The binder, a nanobody, covers a surface of a DUF7455 domain-containing protein from an Actinomycetota bacterium that comprises a cysteine-containing loop, two strands joined by a turn, and a helical stretch.

Target sequence: MQEVTETEQEVTASSSQTAPLTAGDRCDSCGAQAYVRATLVFGELLFCLHHATLNKEALAANTLHWHDESDKLLAR

Starting nanobody: QVQLQESGGGLVQAGGSLRLSCVASGRTVSDNVMVWFRQAPGKERKFVAAINRGETAYAESVKGRFTISRDNAKNTVHLQMNSLKPEDTAVYYCHSRDIYTYAMYWGKGTQVTVSS

Computed backbone of the complex, before any changes:
């Protein structure tokens, strides 16, 4: 049984920092759909694009990874 | 199920201090990030500070003036606000999201008014 496939591992490897955001993921500031995940050493915060922009500088020193899917909204 | 209750708000002169408390009830889970947001009149809620497992994060506008802390014995998070400014005037909300179920919890808020 071959357990390693690139497709399955990519899906299973998306546990926290790079996990896709869905309509069920809500902004910690306002409750709208989240498009950004800010990973902190102690957890994560989720933001819609607007609140991500508002809070990015405030969190910058504490953010290990900034996962931004706003291209889904802004794709040309 | 979690319920959050804020307290400690009030009216204070600029340069003064207040200490907010947020008590979590319904369970004793300490794995969640606890967050303070604030909402000024006519403005959107903005991040203020967060704490989990002894680690903290602060908005730049409050760094050095506010201190978030956790009382493990009482399932309570505190926000010590020093050197208060009129722009700190807002309703302060305690927030948590369950990392397992993703359920979101908010308190009803506590009003902080800083007069010049």
């Amino acid at each position: 049984m071959q357990e390693v496939t690139e497709t399955e591992q990519e899906v299973t490897a998306s546990s926290s920092q790079t996990a896709p955001l869905t309509a069920g993921d809500r902004c910690d500031s306002c409750g709208a759909q989240a498009y950004v995940r800010a990973t902190l050493v102690f957890g994560e915060l989720l933001f819609c694009l607007h609140h991500a922009t508002l809070n990015k500088e405030a969190l910058a020193a504490n953010t290990l990874h900034w996962h931004d899917e706003s291209d889904k909204l802004l794709a040309r | 199920q979690v319920q959050l209750q804020e307290s400690g708000g009030g009216l204070v002169q600029a340069g003064g201090s207040l200490r907010l408390s947020c008590v979590a009830s319904g369970r004793t889970v300490s794995d969640n990030v606890m967050v303070w947001f604030r909402q000024a009149p006519g403005k959107e809620r903005k991040f203020v500070a967060a704490i989990n497992r002894g680690e903290t994060a602060y908005a730049e506008s409050v760094k050095g003036r506010f201190t978030i802390s956790r009382d493990n014995a009482k399932n309570t998070v505190h926000l010590q606000m020093n050197s208060l400014k009129p722009e700190d005037t807002a309703v302060y909300y305690c927030h948590s999201r369950d990392i397992y179920t993703y359920a979101m919890y908010w308190g009803k808020g506590t009003q902080v008014t800083v007069s010049s």

All structures here are computed, and each effect on binding comes from a calculated interface score rather than an experiment. Numbering runs sequentially along each chain, not by an antibody scheme. Changed residues always belong to the binder, and the residues they touch to the target.

At the outset, CDR3 and the framework meet the target's loop at Asp28 and Ser29, CDR2 gathers around the turn at Phe42, and the framework also reaches the helices.

The first step changes valine 33 to leucine in CDR1, and isoleucine 51 to methionine and alanine 57 to aspartate in CDR2. All three original residues touch Phe42, Ile51 only faintly; Val33 also meets Gly43, and Ala57 meets Asn62. Predicted binding is stronger, and this becomes the running best. Leu33 stays on Phe42, Met51 has no steady partner, and Asp57 hydrogen-bonds to Asn62. The binder's Tyr102 now engages the target's Glu44 and Leu46, displacing side-chain contacts of the binder's Arg97. The new hydrogen bonds may contribute, but no single change can be credited.

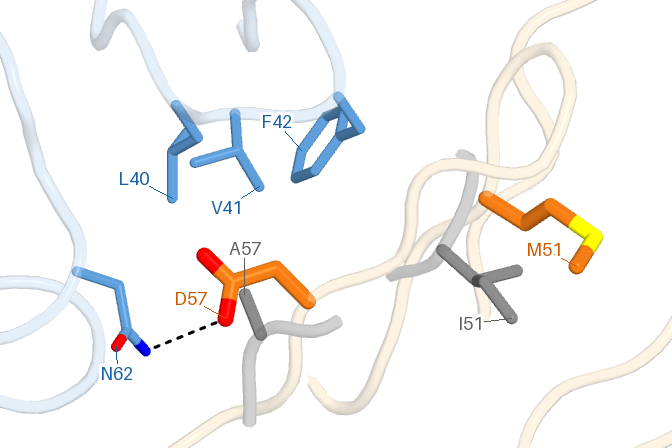
Alanine 57 to aspartate and isoleucine 51 to methionine near Phe42 and Asn62, with old side chains gray, new ones orange and target residues blue. These views use one predicted model apiece and draw its polar contacts as dashes; the text counts only contacts that most of the models share.

Next come leucine 33 to tryptophan and tyrosine 58 to glycine. Leu33 rests on Phe42, while the backbone of Tyr58 hydrogen-bonds to Asn62. The pair is expected to hurt greatly, and no reliable complex emerges. Tryptophan may be too bulky, or glycine may loosen CDR2.

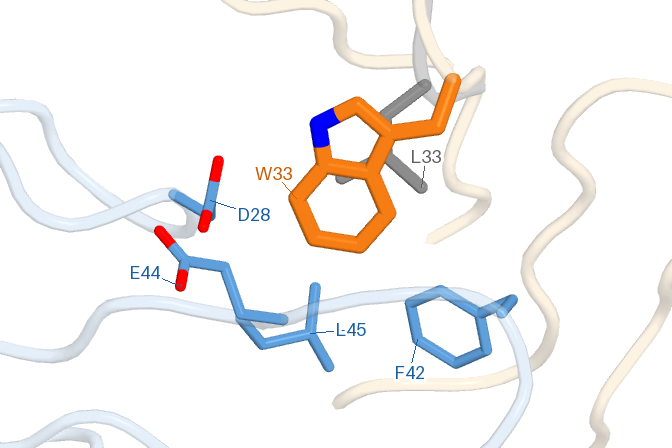
Leucine 33 to tryptophan, overlaid on the earlier pose beside the target's Phe42, Glu44 and Leu45.

The third step changes valine 35 to isoleucine and asparagine 52 to aspartate. Val35 grazes Leu45; Asn52 lies against Phe42 and hydrogen-bonds to its backbone. The variant is far inferior by the score, and its placement is uncertain. Aspartate lacks asparagine's hydrogen-bond-donating amide, which could matter here, though isoleucine may share the blame.

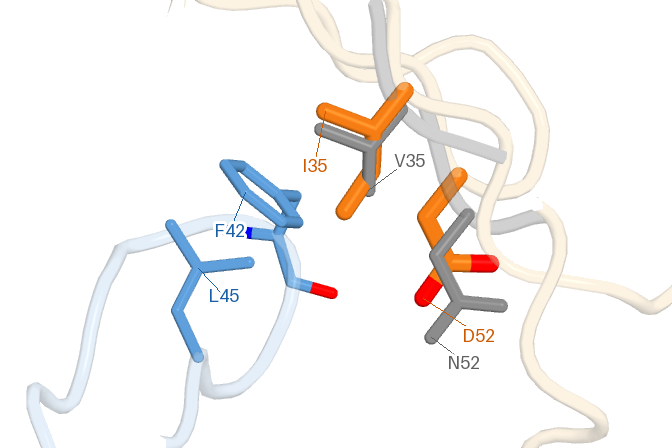
Asparagine 52 to aspartate and valine 35 to isoleucine, with the target's Phe42 and Leu45.

Alanine 50 to tyrosine is then paired with methionine 104 to phenylalanine. Ala50 touches Phe42, and Met104, in CDR3, lies along Arg26, Cys27 and Asp28. Predicted binding is much weaker, with no dependable pose. Either ring might crowd a space that suits a smaller or more flexible side chain.

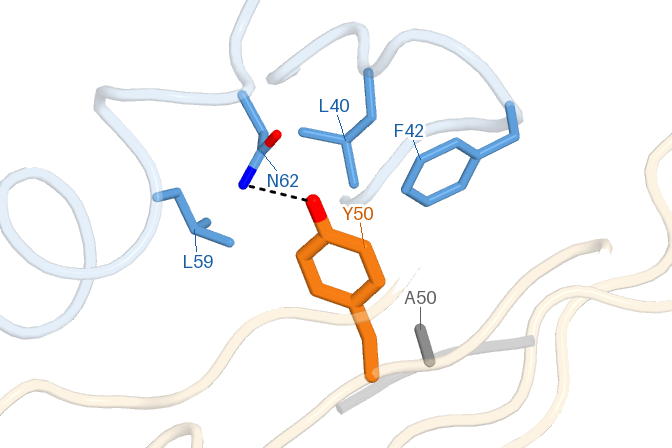
Alanine 50 to tyrosine among the target's Leu40, Phe42, Leu59 and Asn62.

The following step combines leucine 33 to methionine, alanine 50 to isoleucine and tyrosine 102 to asparagine. Leu33 and Ala50 contact Phe42, while Tyr102 hydrogen-bonds to the target's Glu44 and packs against it and Leu46. The combination is expected to hurt. Met33 shifts to Leu45 and Ile50 reaches Leu40, Phe42 and Leu45, but Asn102 holds nothing steadily. Losing the tyrosine's contacts may outweigh the added hydrophobic packing.

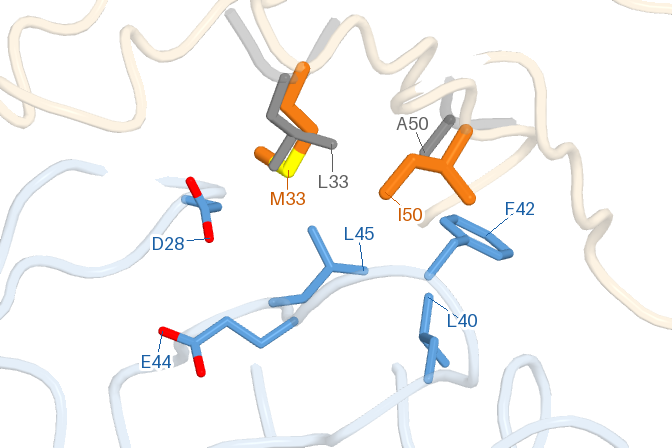
Leucine 33 to methionine and alanine 50 to isoleucine near the target's Leu40, Phe42 and Leu45.

Methionine 104 to tryptophan, made alone, replaces the side chain lying along Arg26 to Asp28. It is far inferior by the score, and the binder cannot be placed with confidence. Together with the phenylalanine variant, this suggests that the loop accommodates a slender, flexible chain better than a rigid ring.

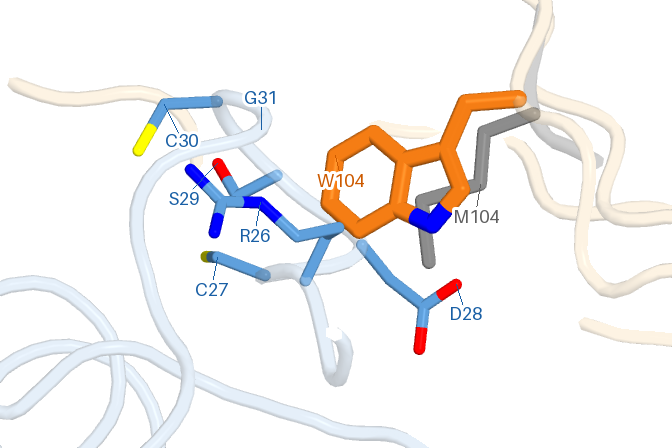
Methionine 104 to tryptophan, overlaid on the earlier pose beside the target's loop from Arg26 to Gly31.

Alanine 59 to tryptophan alters a CDR2 residue that only brushes the target's helical Ala58. Predicted binding is stronger, and the change joins the running best. Trp59 packs against Ala58, and the binder's Trp106 gains contact with Asp28 and Cys30. The broad ring probably covers helix surface that alanine cannot reach.

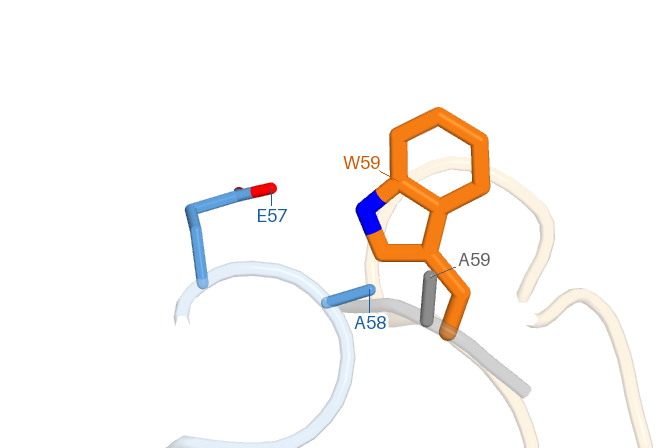
Alanine 59 to tryptophan beside the target's Glu57 and Ala58.

The eighth step changes glutamate 55 to glycine and threonine 56 to isoleucine in CDR2. Glu55 leans on Phe42, whereas Thr56 has no steady partner. Together they are expected to hurt considerably. Both new residues merely graze Phe42, and although the binder's Leu33 gains Leu45, its Tyr102 releases the target's Glu44 and Leu46. That distant loss may explain the decline.

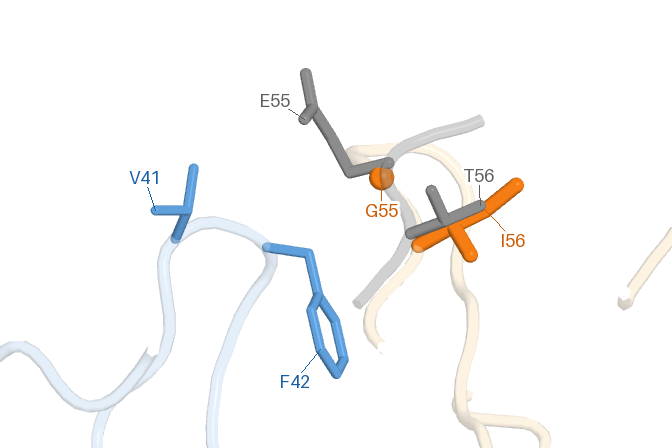
Glutamate 55 to glycine and threonine 56 to isoleucine near the target's Val41 and Phe42.

Glutamate 55 to glycine is then tried with valine 29 to isoleucine and aspartate 57 to alanine. Glu55 contacts Phe42, Val29 in CDR1 has no steady contact, and Asp57 touches Phe42 and hydrogen-bonds to Asn62. This design is superior by the score and becomes the running best. Ile29 stays off the target, Gly55 skims Phe42, and Ala57 keeps the packing without the hydrogen bond. The binder's Leu33 and Ala50 also loosen from Phe42, so contacts do not explain the gain. Removing negative charge may suit this acidic target, though that benefit is not evident in the preceding step.

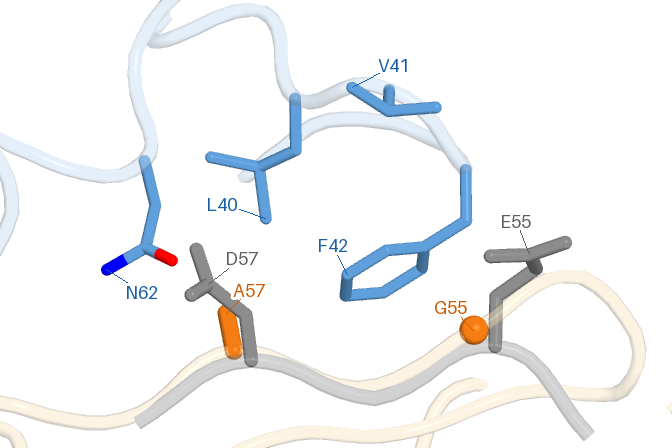
Aspartate 57 to alanine and glutamate 55 to glycine, with the target's Phe42 and Asn62.

The next changes are asparagine 52 to threonine, tryptophan 59 to phenylalanine and tyrosine 102 to arginine, at positions contacting Phe42, Ala58, and the target's Glu44 and Leu46, respectively. Predicted binding falls sharply. Thr52 and Phe59 retain their partners, but Arg102 turns to form a salt bridge with Asp25. The binder's Lys46 loses its salt bridge to Glu57, and its Trp106 stops packing on Asp28. The new charge pair seems a poor exchange for these contacts and the tyrosine's.

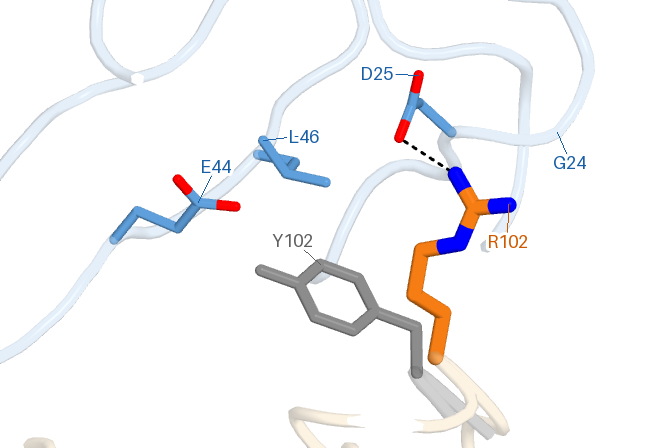
Tyrosine 102 to arginine among the target's Asp25, Glu44 and Leu46.

Leucine 33 to tyrosine and alanine 50 to methionine enlarge residues that now touch the Phe42 region only lightly. The result is far inferior by the score. Tyr33 packs on the target's Gly43 and Glu44, hydrogen-bonding to the latter's backbone, and Met50 meets Phe42 and Leu45. However, the binder's Lys46 parts from Glu57 and its Tyr102 from Leu46. Extra bulk may displace the rest of the interface.

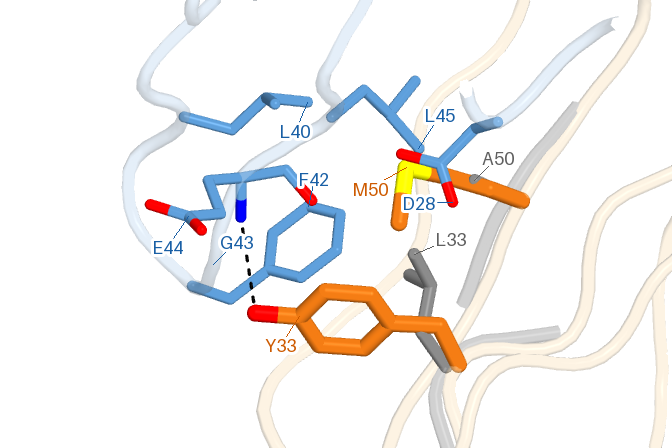
Leucine 33 to tyrosine and alanine 50 to methionine beside the target's Phe42 through Leu45.

Threonine 56 to leucine replaces a residue that just brushes Phe42. Predicted binding is essentially unchanged, and the running best stands. Leu56 only skims Phe42 and Asn62, consistent with a peripheral position.

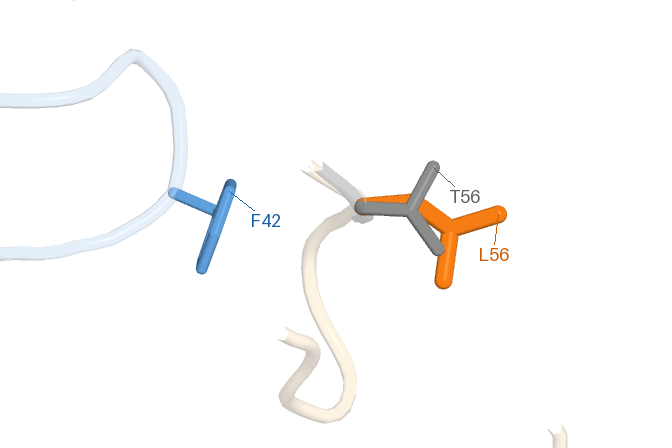
Threonine 56 to leucine near the target's Phe42.

Threonine 56 to isoleucine then returns alongside isoleucine 99 to threonine. Thr56 has only its faint contact with Phe42, and Ile99 in CDR3 has no steady one. The pair is expected to help and is carried forward. Neither position gains a partner, but in the framework the binder's Glu44 packs on Leu54 and its Arg45 hydrogen-bonds to the backbone of Ser29. The benefit may therefore be indirect. With Gly55 and Ile56 now both in the running best, their earlier joint penalty appears to depend on context.

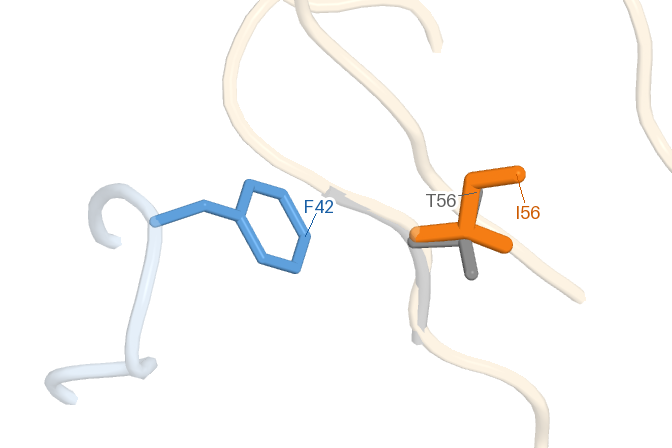
Threonine 56 to isoleucine beside the target's Phe42.

The fourteenth step changes glycine 54 to arginine, isoleucine 56 to threonine and tryptophan 59 to alanine. Gly54 and Ile56 graze Phe42, and Trp59 covers Ala58. Predicted binding is much weaker. Arg54 packs on Phe42 and Thr56 still grazes it, but Ala59 scarcely reaches the helix. Removing the tryptophan probably contributes, given its earlier benefit alone.

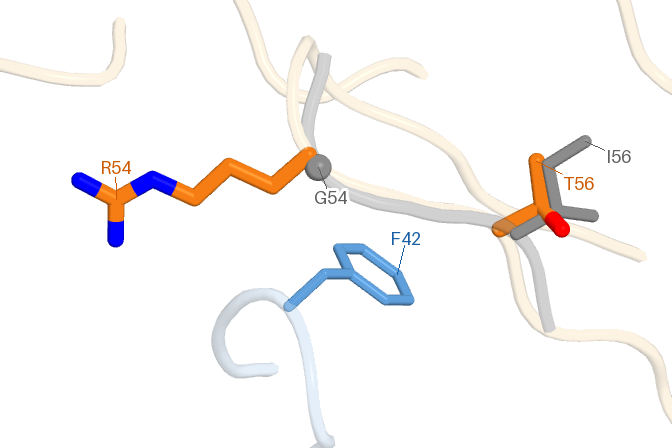
Glycine 54 to arginine and isoleucine 56 to threonine near the target's Phe42.

Tryptophan 59 to arginine alters only the residue covering Ala58. It is inferior by the score. Arginine still packs there, but a flexible, charged chain presumably covers this small nonpolar patch less well than a broad ring.

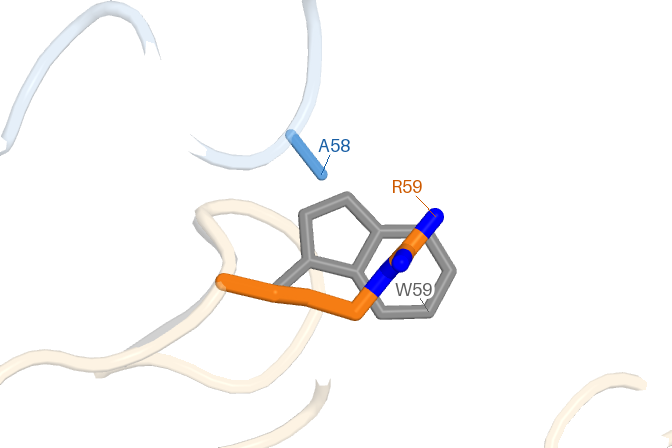
Tryptophan 59 to arginine beside the target's Ala58.

Histidine 95 to asparagine concerns a CDR3 residue that packs on Asp28 and hydrogen-bonds to both its side chain and backbone. The change is expected to hurt severely and leaves no trustworthy pose. Asparagine is also polar, but it probably lacks the reach and geometry to hold Asp28 in the same way.

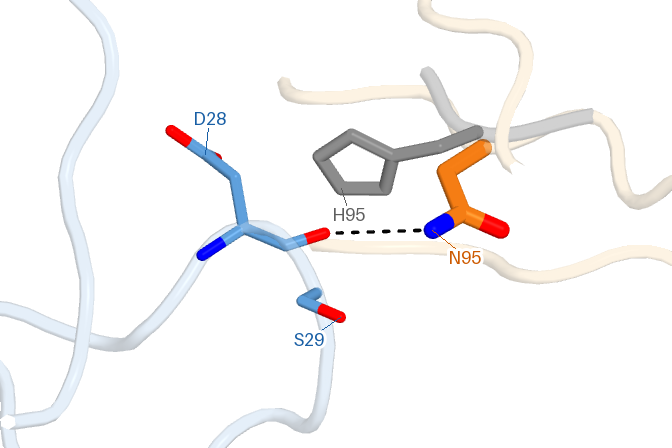
Histidine 95 to asparagine, with the target's Asp28 and Ser29.

Tyrosine 58 to phenylalanine, arginine 97 to lysine and tyrosine 102 to glutamate follow. Tyr58 bonds through its backbone to Asn62, Arg97 forms a salt bridge with Asp28 and a hydrogen bond to the target's Glu44 backbone, and Tyr102 holds Glu44 and Leu46. Predicted binding is weaker. Phe58 keeps its backbone bond, while Lys97 retains the salt bridge but loses the hydrogen bond. Glu102 gives up the tyrosine's contacts and sits near Asp25, where like charges probably repel.

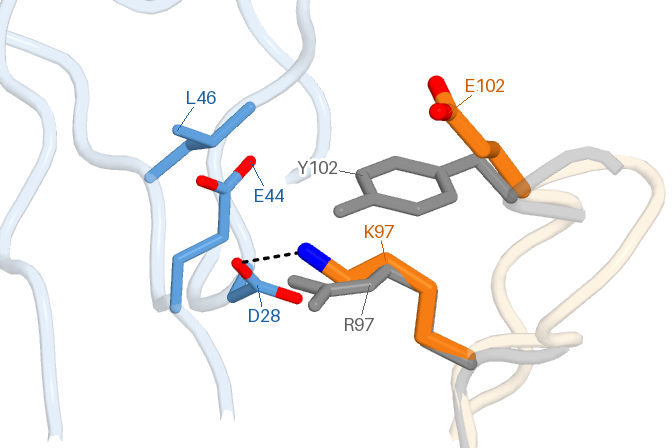
Arginine 97 to lysine and tyrosine 102 to glutamate near the target's Asp28, Glu44 and Leu46, with the old binder overlaid on the new pose.

Another step changes glycine 55 to serine, tyrosine 58 to isoleucine and tyrosine 102 to tryptophan. Gly55 skims Phe42, while the tyrosines hold Asn62 and the target's Glu44 and Leu46 as before. The design is far inferior by the score. Ser55 packs on Phe42, Ile58 keeps the backbone bond, and Trp102 preserves the packing but not the hydrogen bond to Glu44. The binder's Arg97 also stops packing on Asp28. These losses may outweigh several contacts gained elsewhere.

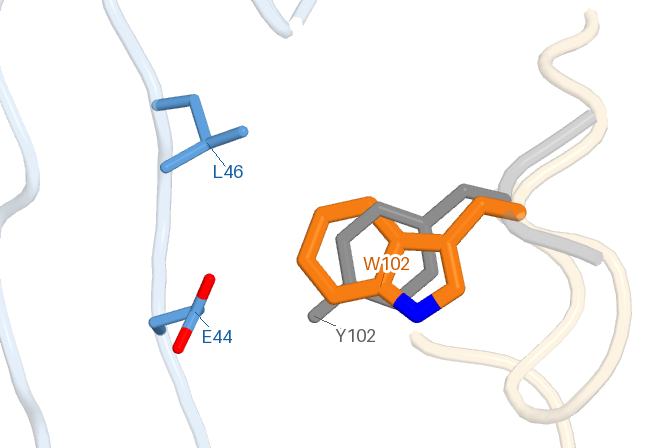
Tyrosine 102 to tryptophan beside the target's Glu44 and Leu46.

Glycine 55 to tryptophan, tryptophan 59 to isoleucine and tyrosine 102 to asparagine together alter the light touch on Phe42, the cover over Ala58 and the hold on the target's Glu44 and Leu46. Predicted binding is far weaker, and no convincing complex forms. Removing useful rings while adding bulk beside the turn offers several possible causes, which cannot be separated.

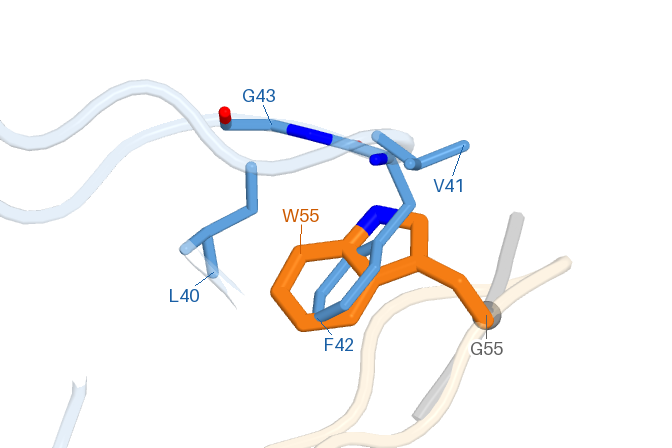
Glycine 55 to tryptophan, overlaid on the earlier pose beside the target's Leu40 through Gly43.

The best design overall comes from the thirteenth step. It is far superior to the start by the score, and its interface is predicted with confidence. It differs by Ile29, Leu33, Met51, Gly55, Ile56, Trp59 and Thr99, with position 57 back at alanine.

Final nanobody: QVQLQESGGGLVQAGGSLRLSCVASGRTISDNLMVWFRQAPGKERKFVAAMNRGGIAYWESVKGRFTISRDNAKNTVHLQMNSLKPEDTAVYYCHSRDTYTYAMYWGKGTQVTVSS

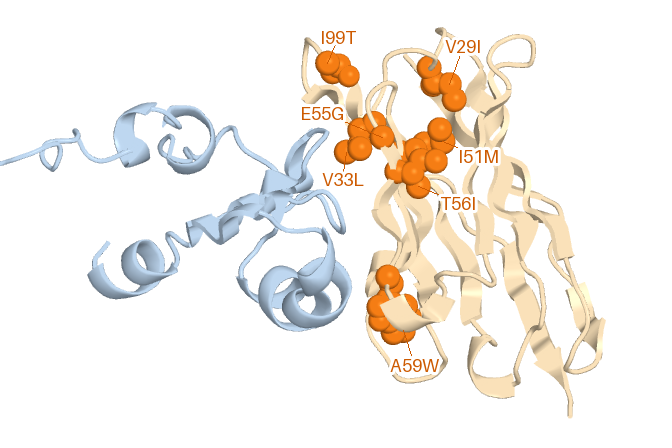
The final complex, with the target pale blue, the binder pale orange and side chains that differ from the start as orange spheres.

The predictions favor a binder that surrounds the target's Asp28 with histidine at 95, a positive charge at 97 and flexible methionine at 104, supported by the framework's Phe37, Arg45 and Trp106 along the same loop. On the strands, they favor tyrosine at 102, whose ring and hydroxyl suit the target's Leu46 and Glu44, although its replacements always accompany other changes. At Phe42, the preferred arrangement is a backbone hydrogen bond from the binder's Asn52, with small neighbors at 50, 55 and 57. Along the helices, the binder's Phe47 and Trp59 supply aromatic cover, and the backbone at 58 holds Asn62. The predictions disfavor large rings at 104, a shorter polar residue at 95, and alanine or arginine at 59. Less certainly, they argue against extra bulk at 33 and 50 and charge at 102, even where these create new contacts.